Substitutions in a minibinder against the sigma factor rfaY

Begin with an aspartate. It sits on a target helix just past a run of greasy side chains, a negative charge at the edge of a hydrophobic patch. Our target is the probable RNA polymerase sigma factor rfaY from Planctomycetota, possibly just one domain of it. Every structure and outcome here is computed, and none is measured in an assay.

Here is the target: MDETARQATRQWTLAQPAVSAFVTSMVRDFGDRDDVLQEVAVAVIESYDSYDPELPFVPWAIGVARNQVNLYMRNRRKDLLVFDDDAIACLAVAIPTVAQQDSAKLDFVTECLGGLENRARRLFELRYQKNMKPAAIAERVDMSANSVAKALQRIRDRVRNCVERKSVEAMS

And here is the starting minibinder, 80 residues long: MSYEELFKKYFSKLKKYLDEEAEKLGIKPPSEIIARGGFNFFLEKFQLLSGSPEEDEELVDEEMKDFAKRFVEFLKEAQQ

Structure prediction before any mutation:
């Protein structure tokens, strides 16, 4: 695994909430939303070599997601004029800005993820970086869907407690 | 719970708070498109940083109100 792939994965993990919000705002069908999100995750990782490091990553990733949404709309014969240009521009700026208001906590998330054991990190990667549903994760890792959901909850709790601890330490 | 189940459970409440905050600041209520994006972002962040939204409705409500205020304040600033 080269360093570029590791960097792309780290940046995508931090950008995914904003990118997911953008896709969800545009794709009303819940099943289609999940499919588009999965295509976006693949597209972001595969397109990382074309990312200009002088530009902010999240706006670039939203640009990738916009291309995927446009393909989805075209394939479903939806009118692209249904896109509210003001809403699109607002989401492309607002979501990254609101995300940065919590940036210290999000930086701690990355540090705390580094403390996860291999199995826990794998489950987190499948859920949040590959955007897989717990049922699909269960099939891939040979677990029940309920066991995956419970494991993911424990992972979130562990990360949250770690982030809270780091936040308290940073204020001292 | 699935995203769809959480959306059905909580989205109307977030939309209400967004509309209330927009009224306080004298701006147009966020469109459903913007509200859907905001809801997804709130929920993903909540699940990552705060806990299980199906298990702590009081915490969800408290953080949703705070999110709505901050999000609408940003929307007002972006108009200027």
């Amino acid at each position: 695994m080269d360093e570029t792939a590791r960097q792309a994965t780290r940046q995508w993990t931090l950008a995914q909430p904003a990118v997911s919000a953008f896709v969800t705002s545009m794709v009303r069908d819940f099943g289609d939303r999940d499919d588009v999100l999965q295509e976006v995750a693949v597209a972001v990782i595969e397109s990382y070599d074309s990312y200009d490091p002088e530009l902010p990553f999240v706006p670039w990733a939203i640009g990738v997601a916009r291309n995927q949404v446009n393909l989805y709309m075209r394939n479903r014969r939806k009118d692209l004029l249904v896109f509210d240009d003001d809403a699109i521009a607002c989401l492309a700026v607002a979501i990254p800005t609101v995300a940065q208001q919590d940036s210290a906590k999000l930086d701690f998330v990355t540090e705390c993820l580094g403390g996860l054991e291999n199995r826990a990190r794998r489950l987190f990667e499948l859920r949040y970086q590959k955007n897989m549903k717990p049922a699909a994760i269960a099939e891939r890792v040979d677990m029940s869907a309920n066991s995956v959901a419970k494991a993911l909850q424990r992972i979130r709790d562990r990360v949250r407690n770690c982030v809270e601890r780091k936040s308290v330490e940073a204020m001292s | 719970m699935s995203y769809e189940e959480l959306f059905k459970k909580y989205f109307s409440k977030l939309k209400k708070y967004l509309d209330e905050e927009a009224e306080k600041l004298g701006i147009k209520p966020p469109s459903e498109i913007i509200a859907r994006g905001g809801f997804n972002f709130f929920l993903e962040k909540f699940q990552l940083l705060s806990g299980s939204p199906e298990e702590d409705e009081e915490l969800v409500d408290e953080e949703m109100k705070d999110f709505a205020k901050r999000f609408v304040e940003f929307l007002k600033e972006a108009q200027q």

That aspartate is the target's D102, and at the start it forms salt bridges with the binder's K45 and R70. The binder has three helices. The first meets target F30, the second lays F41 against target I95, V98 and A99, and the third follows the target from C90 to D102. We compare each variant with the working design, the best so far.

Variant 1. R36→A + L49→F + S50→H is likely a setback. All three sit in binder helix 2, where R36 hydrogen-bonds to the backbone of target V27, L49 rests on target K105, and the S50 backbone bonds to target R160. The variant cannot be placed reliably on the target, so losing the arginine's bond is only one possible cause. We keep the start.

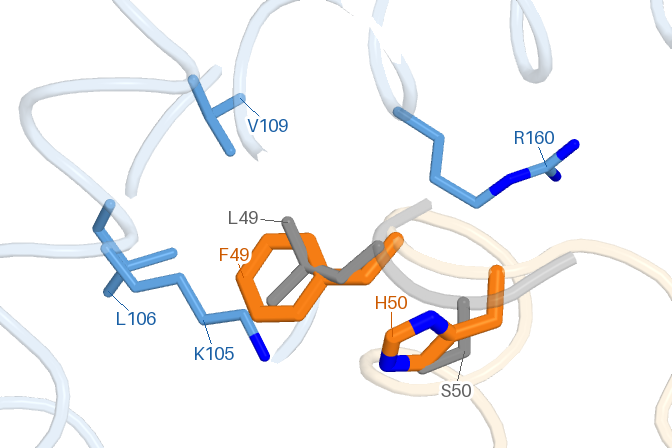
L49→F and S50→H beside target K105, L106, V109 and R160, with old side chains gray, new ones orange and target residues blue. In every panel, a dashed line is a polar contact in that particular model; the text counts only contacts that most of the models share.

Variant 2. Put simply, S50→H alone is predicted to leave the binder sticking about as before. The serine reaches target R160 through its backbone, which histidine could also offer, though the new pose is uncertain. That points toward the other two substitutions in variant 1. The start stays.

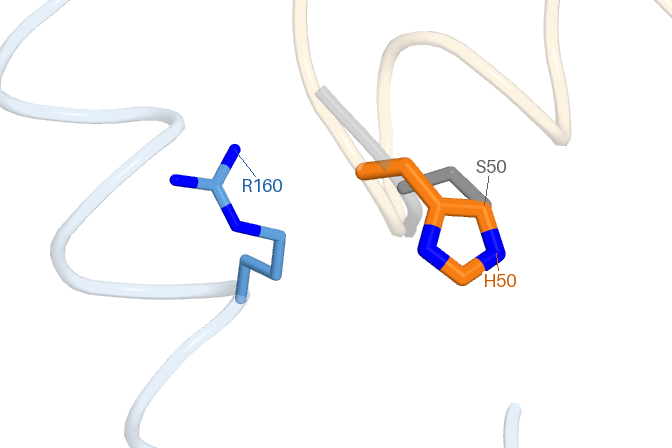
S50→H beside target R160.

Variant 3. Let's talk about G37→V. It is predicted to hurt binding, and we leave it behind. This helix 2 glycine just grazes target A21, S25, L91 and I95. No dependable pose emerges with valine, but we might infer that a branched side chain is too bulky where the helices come so close.

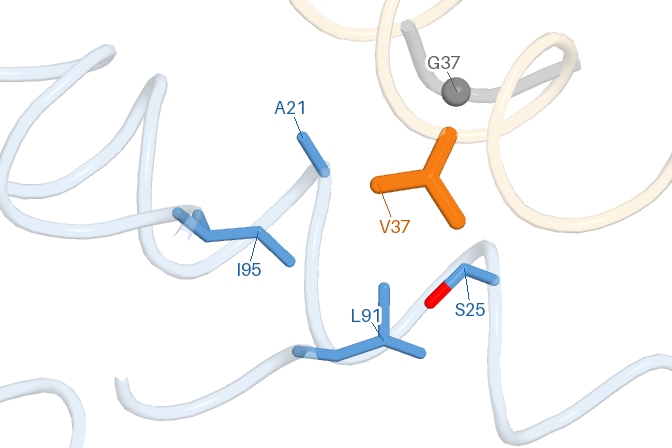
G37→V among target A21, S25, L91 and I95.

Variant 4. I34→T + F42→L + K45→I is likely a step backward. In helix 2, I34 lies against target A87 and C90, K45 pairs with target D102, and F42 has no regular target partner. Giving up both hydrophobic surface and a salt bridge could be costly, but the new placement is unresolved and we cannot divide the blame. None is kept.

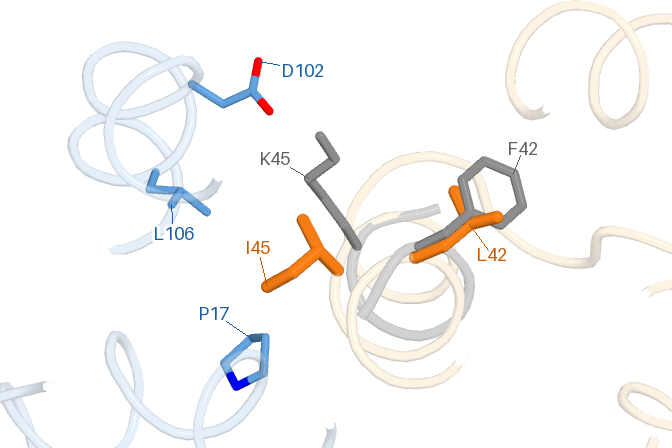
K45→I and F42→L near target P17, D102 and L106, with the variant laid onto the earlier pose.

Variant 5. Put simply, E4→L + S50→Q is expected to make this binder stick less tightly. Beforehand, E4 in helix 1 leans on target F30, and S50 makes its backbone bond to target R160. We have no trustworthy contacts afterward, so the loss goes unexplained, and we stay with the start.

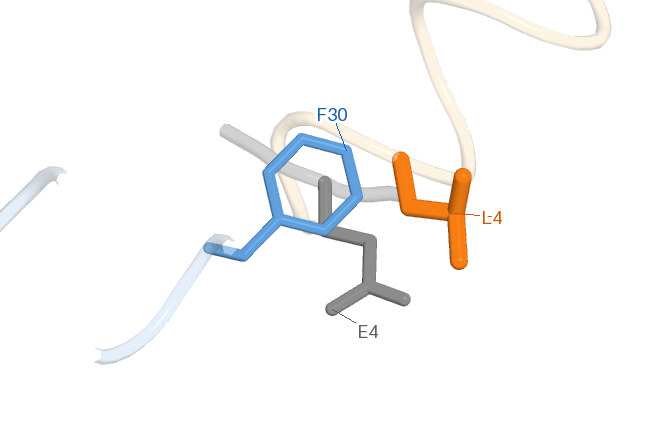
E4→L beside target F30.

Variant 6. Let's talk about Y3→S + Q47→W + G51→W. The combination hurts predicted binding and is dropped. Y3 in helix 1 covers target T24, F30 and R33, a span too wide for serine. Binder Q47 and the loop residue G51 only skim the target, and tryptophans might crowd that edge. Without a settled pose, both ideas are conjecture.

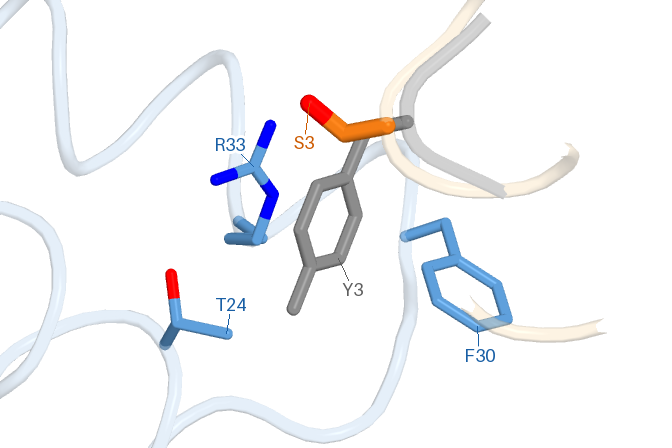
Y3→S near target T24, F30 and R33, with the variant laid onto the earlier pose.

Variant 7. S52→D + F74→A is likely an improvement. In helix 3, alanine keeps the phenylalanine's contacts with target A94 and T97 but gives up V93. In the loop, S52 brushed target Q153, while D52 finds no steady partner. The binder shifts, bringing its F71 onto target L91 and its F41 onto target A21, as helix 1 sheds some contacts. Perhaps removing the ring lets it settle differently, though neither substitution is tested alone. This becomes the working design.

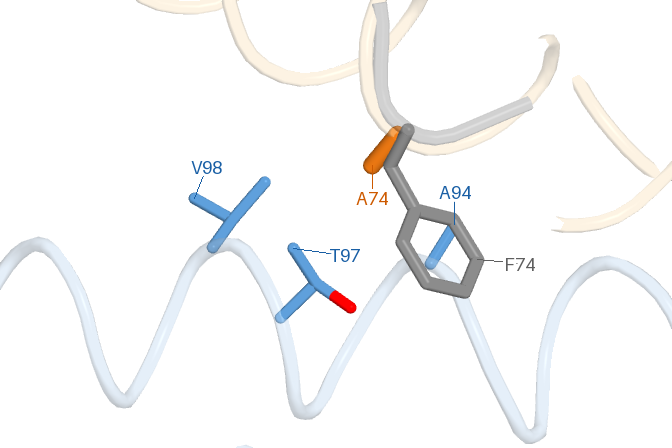
F74→A near target A94, T97 and V98, with the old binder laid onto the new pose.

Variant 8. Put simply, N40→D + F41→Y leaves the modelled grip about the same. Both helix 2 residues gain hydrogen bonds, D40 to target T24 and Y41 to target D102. Meanwhile, binder K45 loses its salt bridge to that aspartate, so gains and losses may cancel. We do not carry the pair forward.

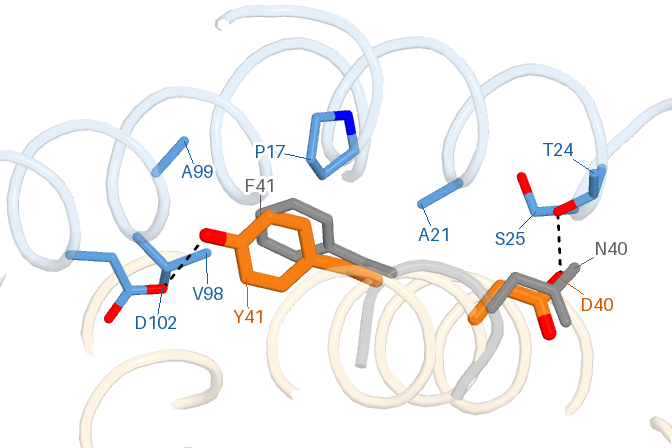
F41→Y and N40→D near target A21, T24, V98 and D102.

Variant 9. Let's talk about N40→W. It makes little difference to predicted binding. Tryptophan keeps the asparagine's contact with target A21 and adds T24, but the binder moves and its F71 leaves target L91. Position 40 seems to tolerate bulk without profiting from it, so asparagine stays.

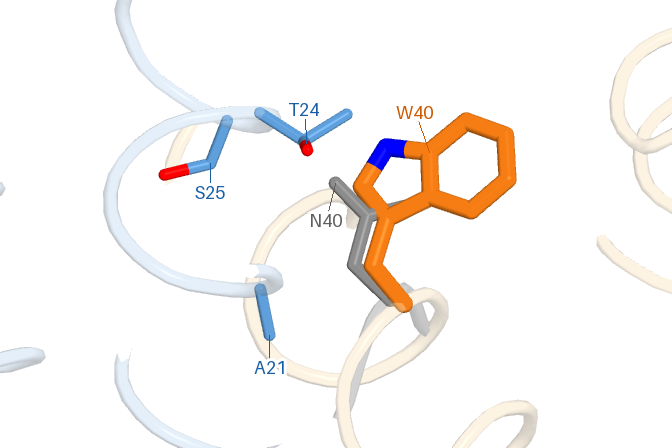
N40→W near target A21, T24 and S25, with the old binder laid onto the new pose.

Variant 10. G37→A is likely an improvement. Where glycine hardly reached the target, the new methyl group nestles against its S25, F83 and L91. The pose adjusts: binder E44 gains a salt bridge to target R33 and binder F71 reaches target I95, while binder I33 and I34 lose some packing. Recall valine, tried on the starting design. The space plausibly admits a methyl group and little more. We adopt the alanine.

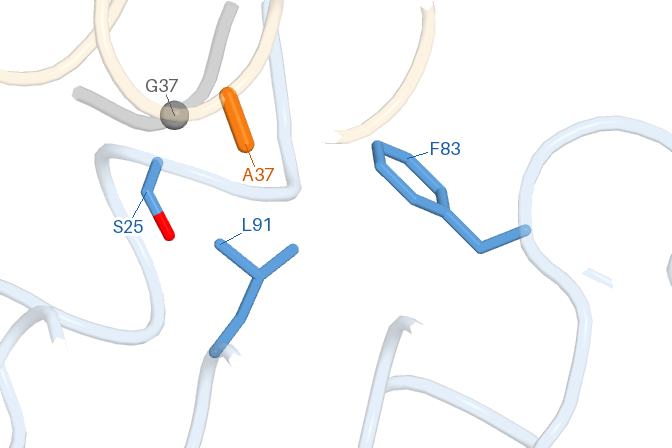
G37→A beside target S25, F83 and L91.

Variant 11. Put simply, F41→D + E58→Q is predicted to loosen the binder's hold. The F41 ring sat against target A21, I95, V98 and A99, whereas aspartate only grazes I95 and V98. In helix 3, Q58 gains a hydrogen bond to target R156. My reading is that this cannot repay swapping a ring for a charge on a greasy patch. We keep neither.

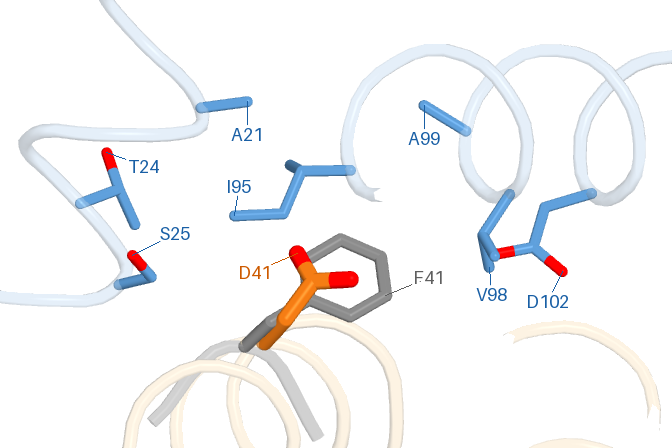
F41→D near target A21, I95, V98, A99 and D102.

Variant 12. Let's talk about E44→D + R70→G + A74→P. It hurts predicted binding badly, and we discard it. Binder E44 was paired with target R33, while binder R70 lay on target V98, hydrogen-bonded to Q101 and bridged to D102. A shorter acid may fall short, glycine removes the arginine's reach, and glycine and proline may both unsettle helix 3. No reliable pose is available to tell these apart.

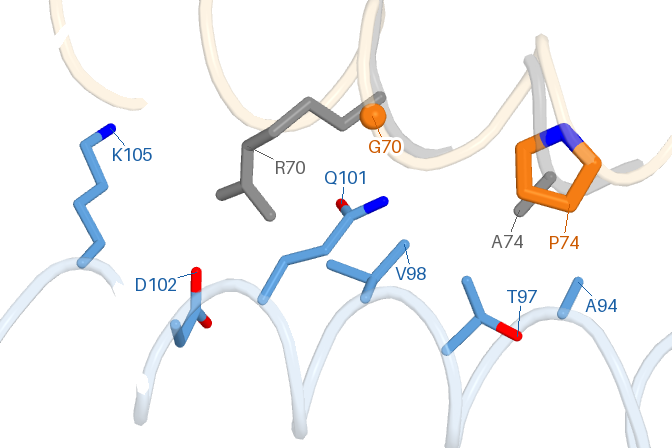
R70→G and A74→P near target A94, T97, V98, Q101 and D102, with the variant laid onto the earlier pose.

Variant 13. I33→W + G38→A + F41→Q is likely a setback. Along helix 2, W33 meets target V82 and F83 just as isoleucine did, and A38 makes no lasting contact. Q41 merely skims the patch that phenylalanine covered, and binder F71 loses target L91. As in variant 11, the missing ring is the natural suspect, though it is not isolated. The working design stands.

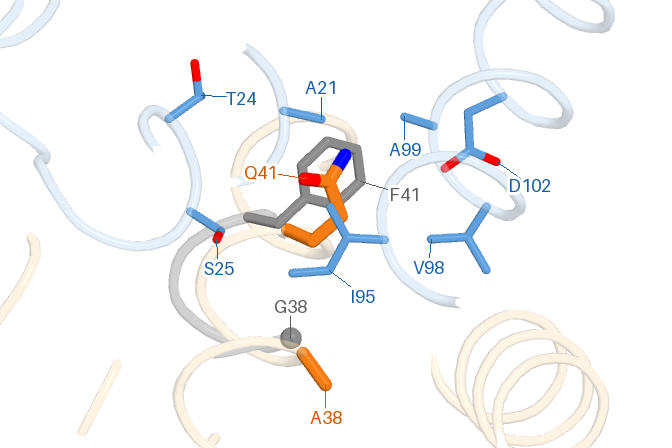
F41→Q and G38→A near target A21, S25, I95, V98 and A99.

Variant 14. Put simply, Y3→F + I34→Y is expected to make the binder stick far less tightly. In the working design, Y3 rests on target R28 and I34 on target A87. Tyrosine may be too large at position 34, or the hydroxyl at position 3 may matter. The variant's placement is too uncertain to say, and we set it aside.

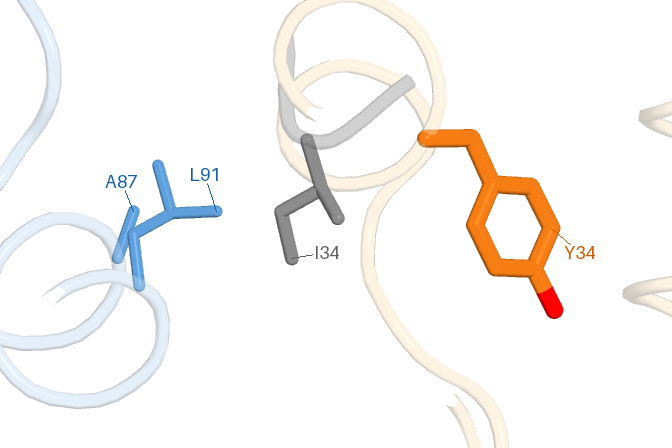
I34→Y beside target A87 and L91.

Variant 15. Let's talk about I33→E + F41→Y + D66→P. It helps predicted binding. Y41 keeps the ring's contacts with target A21, I95, V98 and A99 and adds a hydrogen bond to D102. Binder E33 retains target F83 but lets go of V82, and P66 in helix 3 gives up a salt bridge to target K105. It is tempting to credit the tyrosine, but it made that bond in variant 8 with no net gain. All three enter the working design together.

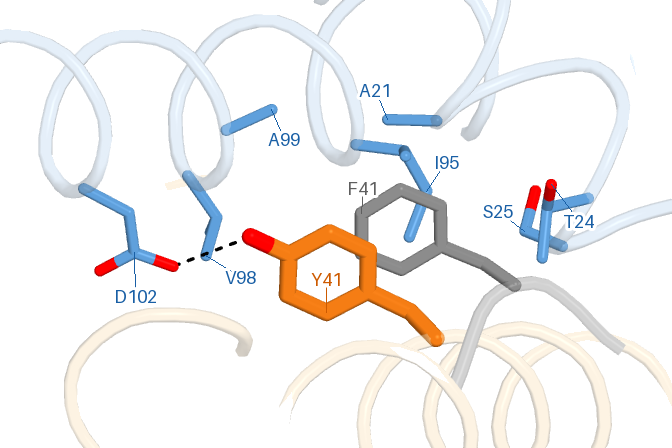
F41→Y near target A21, I95, V98, A99 and D102.

Variant 16. A37→G + S50→H + A74→G is likely a step forward. Both glycines surrender packing, position 37 on target S25, F83 and L91, and position 74 on target A94 and T97. But the binder shifts: its H50 backbone bonds to target R160, its L49 settles on target K105 and L106, and its I34 regains target C90. Earlier, alanine beat glycine at 37 and histidine alone changed little, so the benefit may come from position 74 or from the new surroundings. We carry all three forward.

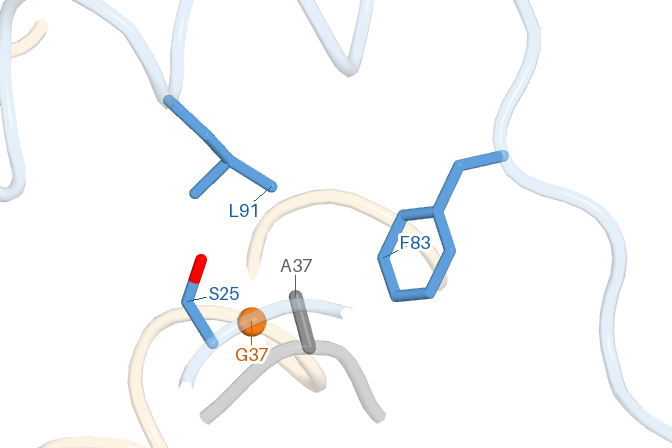
A37→G beside target S25, F83 and L91.

Variant 17. Put simply, E33→G + G38→L weakens the computed binding. Binder E33 lay on target L81 and F83, close to the like charge of D84. Glycine removes that repulsion but also the packing, and binder R36 loses target L81. L38, for all its size, only brushes the target. Lost packing may be the cost, or leucine may fit poorly. Neither is retained.

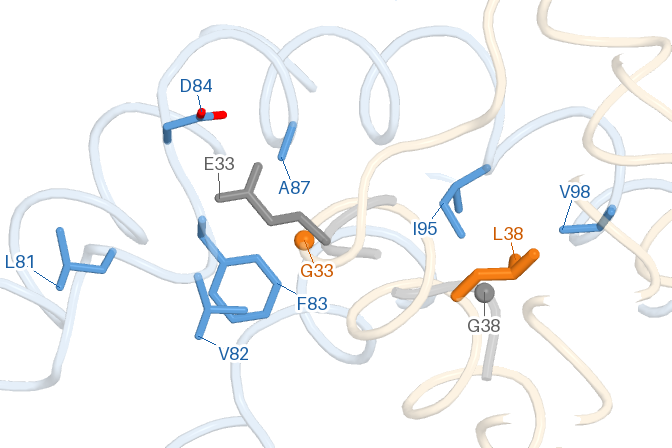
E33→G and G38→L near target L81, F83, D84, I95 and V98.

Variant 18. Let's talk about I34→L. It leaves predicted binding essentially unchanged. Leucine keeps target A87 and C90 and adds L91, while binder A78 picks up target C90. Two hydrophobic side chains of equal size apparently serve about equally well, extra contacts notwithstanding. Isoleucine stays.

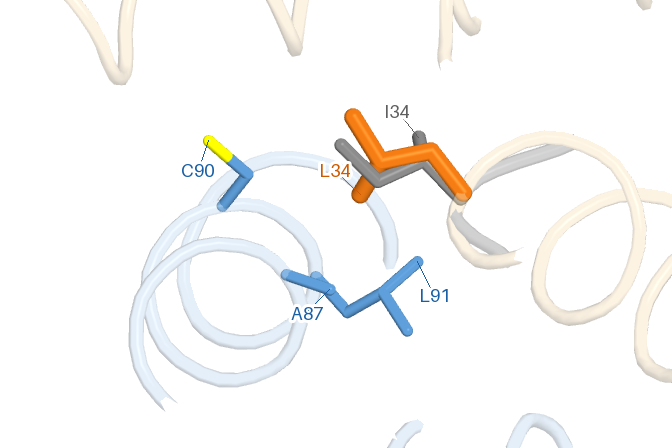
I34→L beside target A87, C90 and L91.

The best design overall is variant 16, whose predicted binding ranks far above the start and whose interface is modelled with confidence. It carries I33→E + F41→Y + S50→H + S52→D + D66→P + F74→G.

Here is its sequence: MSYEELFKKYFSKLKKYLDEEAEKLGIKPPSEEIARGGFNYFLEKFQLLHGDPEEDEELVDEEMKPFAKRFVEGLKEAQQ

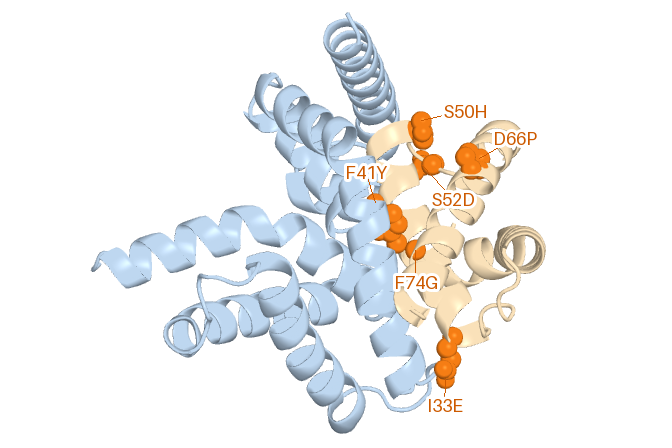
The whole final complex, with the target pale blue, the binder pale orange and side chains that differ from the start as orange spheres.

So what does this target want? At the centre, the predictions favor an aromatic ring at binder position 41, over target A21, I95, V98 and A99. Tyrosine there also reaches our aspartate, D102, joining the positive charges of binder K45 and R70. Alongside, binder F67 and F71 cover the target's hydrophobic stretch from L91 to V98, and isoleucine or leucine suits position 34. Binder L48 and L49 meet target L106, while the backbone at that end of helix 2 bonds to target R156 and R160. Around the rim, binder E4, E44 and D52 pair with target R28, R33 and R127, respectively.

The predictions also favor glycine or alanine at binder positions 37 and 74, and allow some freedom at 40. They disfavor valine at 37. On the weaker evidence of combined substitutions, they also argue against aspartate or glutamine at 41, threonine or tyrosine at 34, enlarging G38, proline at 74, and stripping away the positive charges that face target D102.